Minibinder variants against a DUF2383 domain-containing protein

The target is a DUF2383 domain-containing protein from Oscillospiraceae.

Target sequence: MDQNTELLNFVHKNVKMGIDTIAHLLDIVDDDRFKVALMTQKEEYRNIADEAERMAGTDLGENGTMAKFSAYMMIEMKTIADQSPSHIAQMMIQGSTMGVVQATKHLKEQAGADEEVRALTQRLIETEQDNIETMKSFLGE

Starting binder sequence: NKIEELKDALVEKYEFLKEIAEGQEEVMDQAEKTAEVVKDGDKDDADEIEEAIDELAKLVDENPDDDQYFLFFLFRLFVSDARIILKMIKAQ

All structures and binding effects described here are computed predictions, and none has been measured.

1. The first mutant introduces K13E into the starting binder, which is the template until a better variant replaces it. Binder Lys13, on helix 1, lies against target Tyr72, Ile75 and Glu76, with a salt bridge to Glu76 and a hydrogen bond to Thr79. The variant is predicted to behave as a severely compromised binder. No reliable bound arrangement emerges, probably because reversing the charge turns attraction to target Glu76 into repulsion.

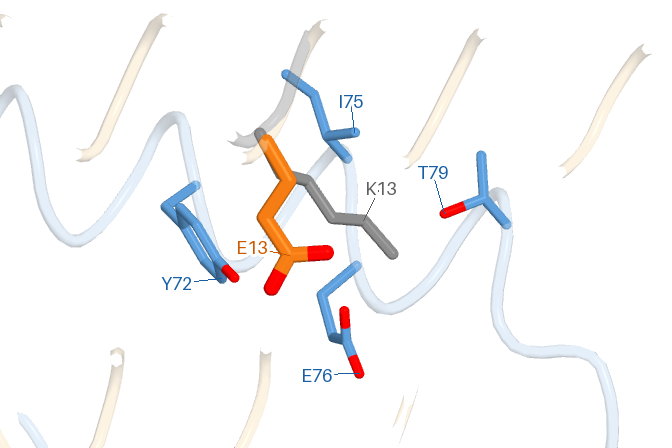
K13E laid onto the template's pose, with the old side chain gray, the new one orange, and target Tyr72, Ile75, Glu76 and Thr79 blue. These views use one predicted model apiece and draw its polar contacts as dashes; a bond that most other predictions lack is treated as absent in the text.

2. F16W+D81I changes binder Phe16, which touches target Ala71 and Ile75 from helix 1, and binder Asp81, which sits on helix 4 near the like-charged target Glu76. The predicted binding verdict is strongly unfavorable. The complex cannot be modelled with confidence. Any relief of charge repulsion seems outweighed, perhaps by the bulk of tryptophan or by placing a nonpolar isoleucine beside a carboxylate.

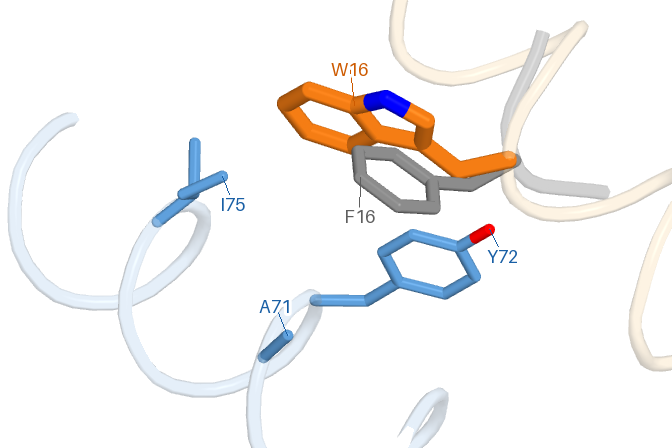
F16W with target Ala71, Tyr72 and Ile75.

3. K13F+Y69V replaces the binder lysine that pairs with target Glu76, along with binder Tyr69, which meets target Phe10, Met98 and Gln102 from helix 4. In this mutant, the binder's modelled hold on the target is far weaker. Its placement is uncertain. Phenylalanine cannot form the salt bridge, which is a plausible cause, although the smaller valine may also contribute.

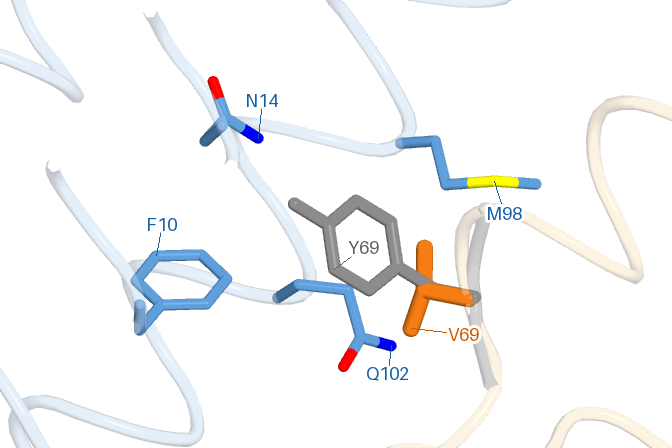
Y69V laid onto the template's pose, with target Phe10, Asn14, Met98 and Gln102.

4. F73L+L74N alters two neighbors on binder helix 4. Phe73 rests against target Gln94, Gly95 and Met98, and Leu74 against target Phe69 and Tyr72. The computed call is worse. No dependable binding mode is found. Removing a ring and putting a polar amide against two aromatic residues could each erode hydrophobic packing, and the pair does not separate these effects.

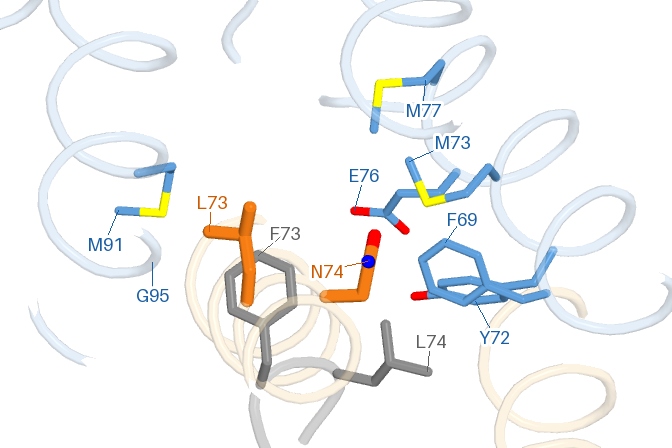
F73L+L74N among target Phe69, Tyr72, Met73, Met91 and Gly95.

5. F16I+Y69P removes two aromatic binder residues: Phe16, beside target Ala71 and Ile75, and Tyr69, beside target Phe10, Met98 and Gln102. The variant is predicted to be a greatly improved binder and becomes the template. Ile16 now meets target Lys68, Ala71 and Tyr72, while Pro69 retains target Met98 and Gln102. Binder Phe70 gains target Met98, and binder Leu77 gains target Tyr72. Binder Lys13 keeps its salt bridge but loses its packing against target Glu76 and its hydrogen bond to Thr79. The smaller side chains may let the helices seat better, and proline is often tolerated near the start of a helix, but neither mutation can be credited alone.

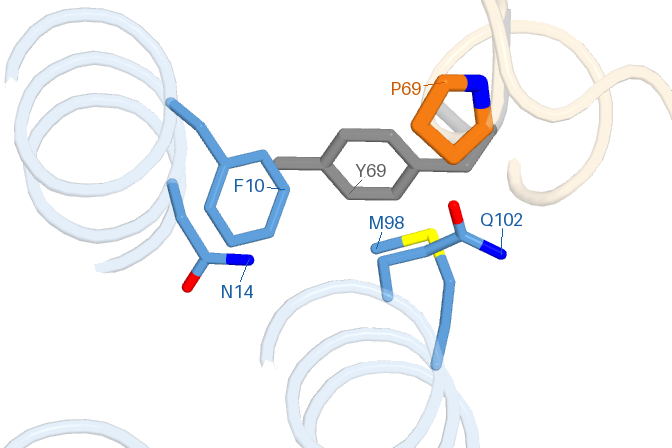
Y69P with target Phe10, Asn14, Met98 and Gln102.

6. K13R+F78V changes binder Lys13, which contacts target Tyr72, Ile75 and Glu76, and binder Phe78, which only grazes target Tyr72. The verdict on predicted binding is strongly unfavorable. Yet Arg13 preserves the salt bridge and the neighboring contacts, and Val78 settles against target Tyr72. The contacts do not explain the loss.

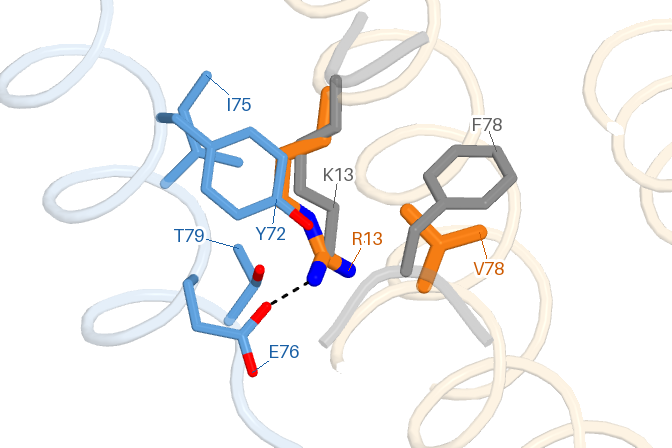
K13R+F78V with target Tyr72, Ile75, Glu76 and Thr79.

7. L17H+D81A replaces binder Leu17, which leans on target Tyr72 from helix 1, and binder Asp81, near target Glu76. The binder's hold is predicted to be much weaker. No trustworthy complex results. Histidine may be a poor substitute for a nonpolar leucine against the tyrosine ring. However, both mutants that remove Asp81 fare badly, so its loss may matter too.

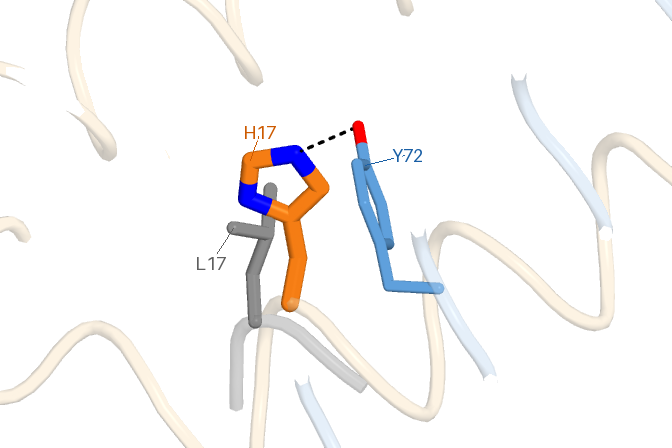
L17H beside target Tyr72.

8. F75L changes binder Phe75, a helix 4 residue with no persistent target contact. The computed call is better, and the mutation joins F16I+Y69P in the template. Leu75 makes no lasting contact either, while binder Phe70 loses a contact with target Asn14 and binder Leu77 loses target Tyr72. These changes do not account for the gain, which may come from packing within the binder.

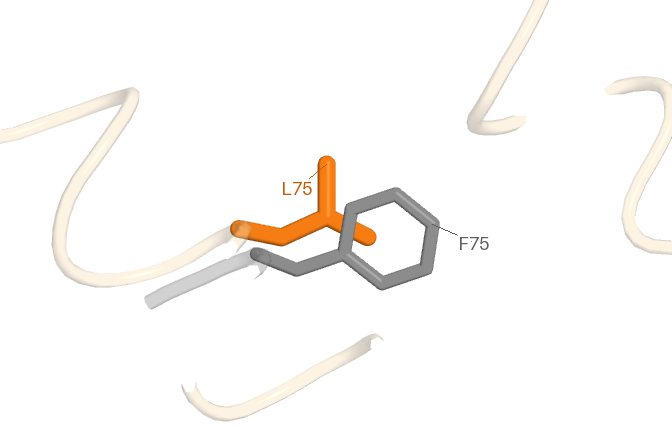
F75L, with no target residue near enough to be drawn.

9. K13R+F73M changes the binder's salt-bridging Lys13 and its Phe73, which in this template lies against target Phe69, Gln94 and Gly95. The variant is modelled as a badly compromised binder. Arg13 keeps the bridge and adds a hydrogen bond to target Thr79. Met73 retains only target Phe69, a contact that binder Phe70 loses. Uncovering target Gln94 and Gly95 is a plausible cost, but arginine also appears in mutant 6 and may share the blame.

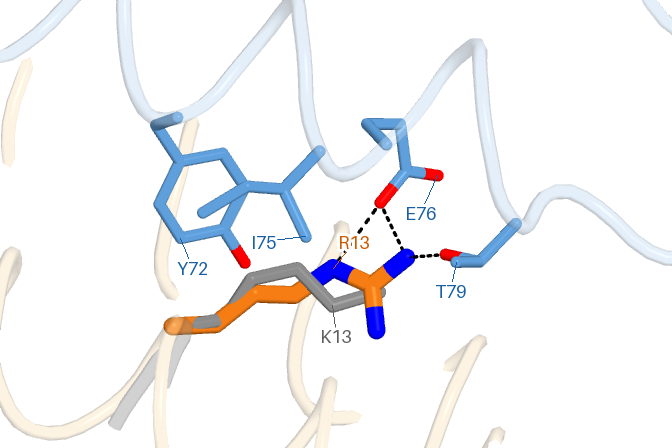
K13R with target Tyr72, Ile75, Glu76 and Thr79.

10. E5T+F70N replaces binder Glu5, which brushes target Thr79, and binder Phe70, which nestles against target Lys13, Met17, Phe69 and Met98. For this pair, the predicted verdict is highly unfavorable. Thr5 has no stable contact, and Asn70 only skims target Thr65, Met66, Phe69, Met98 and Gln102. A small polar amide in this largely hydrophobic patch is the likelier cause, though it is not tested alone.

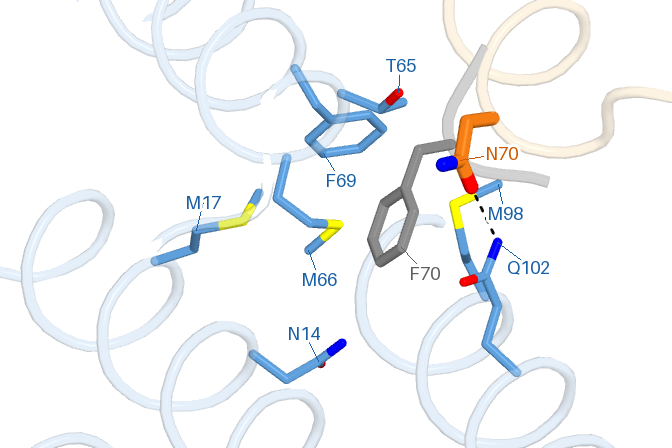
F70N among target Met17, Thr65, Met66, Phe69, Met98 and Gln102.

11. D65V+F73Y changes binder Asp65, a loop residue without a regular target partner, and binder Phe73, against target Phe69, Gln94 and Gly95. The predicted hold is essentially unchanged, and the template stays. Val65 touches target Val101 and hydrogen-bonds through its backbone to target Gln102. Tyr73 keeps the ring's contacts and adds a hydrogen bond to the backbone of target Met91. The new bonds may merely repay the cost of taking polar groups out of water, or the mutations may offset each other.

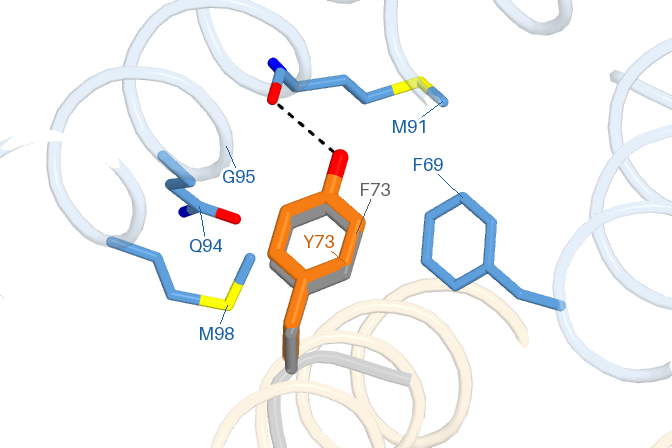
F73Y with target Phe69, Met91, Gln94, Gly95 and Met98.

12. K13V+L77K replaces binder Lys13, the partner of target Glu76, and binder Leu77, which sits against target Met73 and Met91. The computed call is far worse. The binder finds no well-defined position. Valine cannot make the salt bridge, and Lys77 would bring a charge up against two methionines, so either mutation could be responsible.

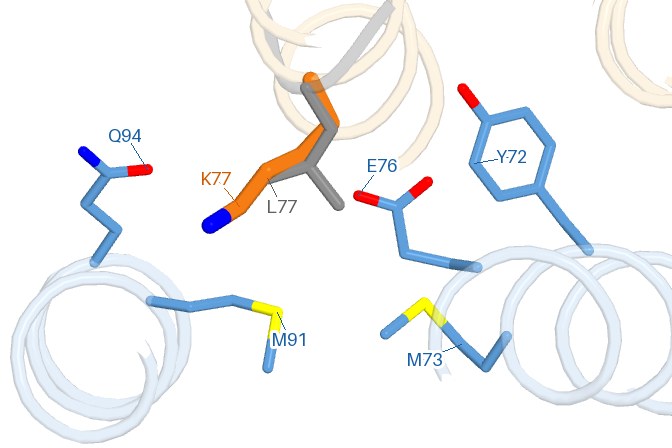
L77K laid onto the template's pose, with target Tyr72, Met73, Glu76, Met91 and Gln94.

13. E12F+K13L makes two charged binder residues hydrophobic. Both Glu12 and Lys13 touch target Ile75, and the lysine also meets target Tyr72 and Glu76. The variant is expected to be a severely impaired binder. Its bound arrangement is unresolved. As in mutants 3 and 12, a nonpolar residue at binder position 13 would deprive target Glu76 of its partner, which may be the common cause.

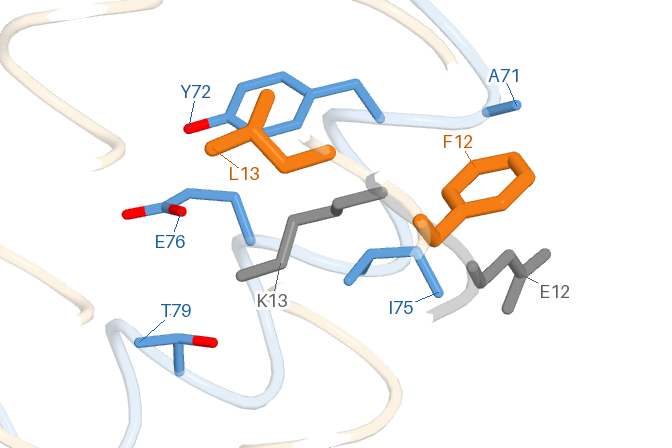
E12F+K13L with target Ala71, Tyr72, Ile75, Glu76 and Thr79.

14. I16Q+P69H changes binder Ile16, against target Lys68, Ala71 and Tyr72, and binder Pro69, against target Met98 and Gln102. The modelled binding verdict is unfavorable. His69 keeps the proline's partners, whereas Gln16 trades target Lys68 and Ala71 for Ile75. Binder Lys13 regains its packing with target Glu76 and its bond to Thr79, but the backbone of binder Leu74 loses a hydrogen bond to target Tyr72. The longer, more polar residues may partly undo the seating reached in mutant 5.

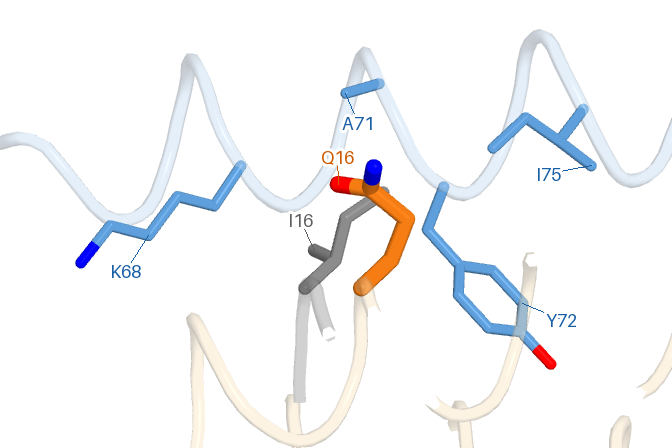
I16Q with target Lys68, Ala71, Tyr72 and Ile75.

15. L6F+F73I replaces binder Leu6, which touches target Thr79 from helix 1, and binder Phe73, over target Phe69, Gln94 and Gly95. Here the computed hold is far weaker. Phe6 additionally reaches target Ala81, but Ile73 meets only target Met98. Binder Pro69 and Phe70 both lose that methionine, and Phe70 also loses target Phe69. A branched side chain probably cannot lie over the glycine as a flat ring does, although an effect of Phe6 is not excluded.

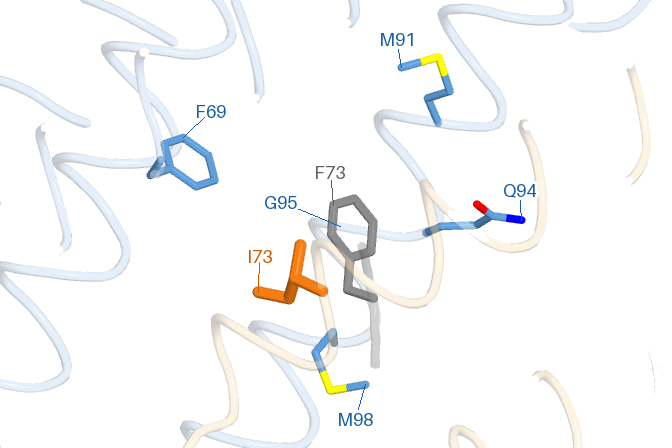
F73I with target Phe69, Met91, Gln94, Gly95 and Met98.

16. K13H+F73Y changes binder Lys13, bridged to target Glu76, and binder Phe73, over target Phe69, Gln94 and Gly95. The predicted call is worse. His13 touches target Tyr72, Ile75 and Glu76 and hydrogen-bonds to the target backbone, but forms no salt bridge. Tyr73 keeps the ring's contacts, adds target Met98 and again bonds to the backbone of target Met91. Since tyrosine appears tolerated in mutant 11, histidine is the likelier liability.

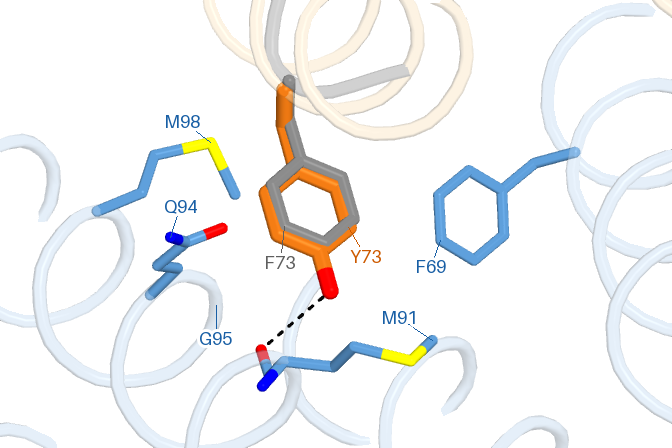
F73Y beside target Phe69, Met91, Gln94, Gly95 and Met98.

17. E12N+F70I replaces binder Glu12, against target Ile75, and binder Phe70, against target Lys13, Met17, Phe69 and Met98. The variant is predicted to behave as an improved binder, and both mutations enter the template. Asn12 has only glancing contact with target Ile75. Ile70 keeps target Lys13 and Met17 and exchanges the others for Thr65, while binder Glu5 closes onto target Thr79. Alongside mutant 10, this suggests that position 70 needs a hydrophobic side chain but can do without a ring. Either mutation could supply the gain.

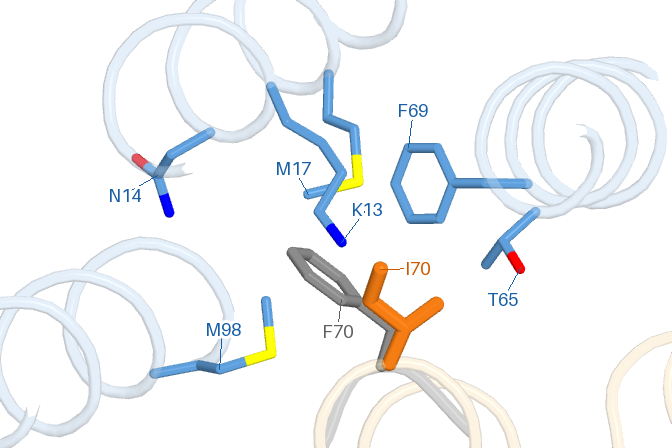
F70I with target Lys13, Asn14, Met17, Thr65, Phe69 and Met98.

18. S80N changes binder Ser80, which lightly touches target His87 from helix 4. The predicted binding verdict is neutral, and the template keeps serine. Asn80 has no consistent target contact, suggesting that this peripheral interaction contributes little.

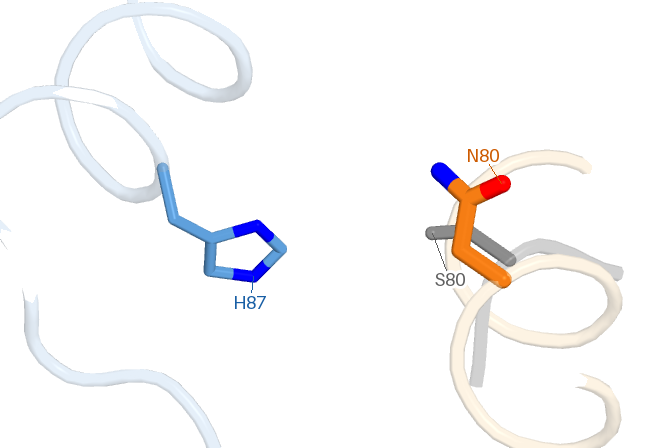
S80N near target His87.

19. L17Y replaces binder Leu17, which rests against target Tyr72. The binder's hold is predicted to be far weaker, and the template is retained. No convincing complex is obtained. This single mutation shows that the position is sensitive. Together with the histidine in mutant 7, it suggests that a ring bearing a polar group fits poorly here.

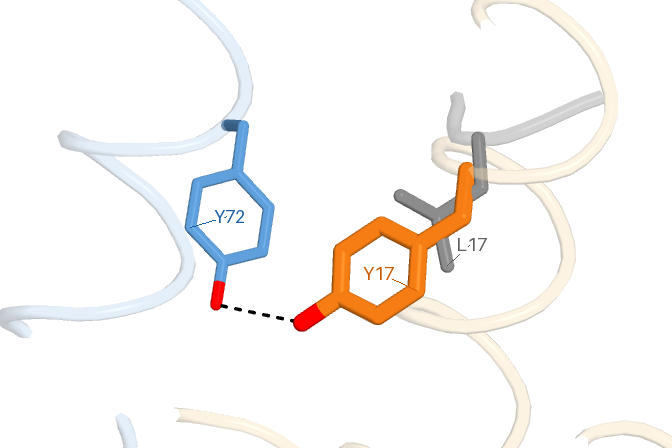
L17Y beside target Tyr72.

The best design overall is mutant 17, which carries E12N+F16I+Y69P+F70I+F75L. It is predicted to bind far better than the starting binder, and its interface is modelled with confidence.

Final binder sequence: NKIEELKDALVNKYEILKEIAEGQEEVMDQAEKTAEVVKDGDKDDADEIEEAIDELAKLVDENPDDDQPILFFLLRLFVSDARIILKMIKAQ

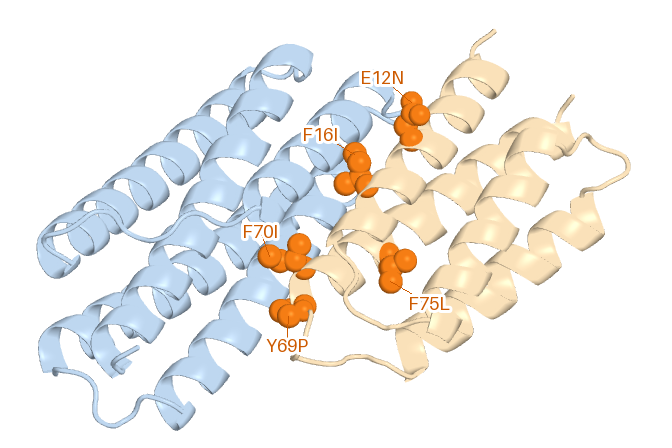
The final complex, with the target pale blue, the binder pale orange and the side chains that differ from the start as orange spheres.

The predictions favor a binder that brings two largely hydrophobic helix faces around target Tyr72. On binder helix 1, they favor lysine at position 13, whose aliphatic stem lies along target Tyr72 and Ile75 while its charge pairs with Glu76. Every mutant that replaces it fares worse, even with arginine, although only glutamate is tested alone. Aliphatic side chains suit binder positions 16 and 17, with isoleucine and leucine preferred respectively. Binder Glu5, Leu6 and Ala9 flank this region at target Thr79, and binder Glu19 and Ile20 do so at target Lys68.

On binder helix 4, the predictions favor a compact proline at 69 against target Met98 and Gln102, a hydrophobic residue at 70 against target Met17, and an aromatic ring at 73 over target Gln94 and Gly95. Binder Leu74 covers target Phe69 and Tyr72, and binder Leu77 covers target Met73 and Met91. Most of these preferences are inferred from paired mutations. Leucine is also preferred to phenylalanine at binder position 75, despite making no regular target contact, and binder Asp66 in the preceding loop adds a salt bridge to target Lys105.

The predictions argue against acidic or uncharged residues at binder position 13, polar rings at 17, loss of the ring at 73, and polar or charged side chains at 70, 74 and 77. They give no support for replacing binder Asp81, despite its nearness to target Glu76, or for assuming that extra hydrogen bonds will strengthen binding.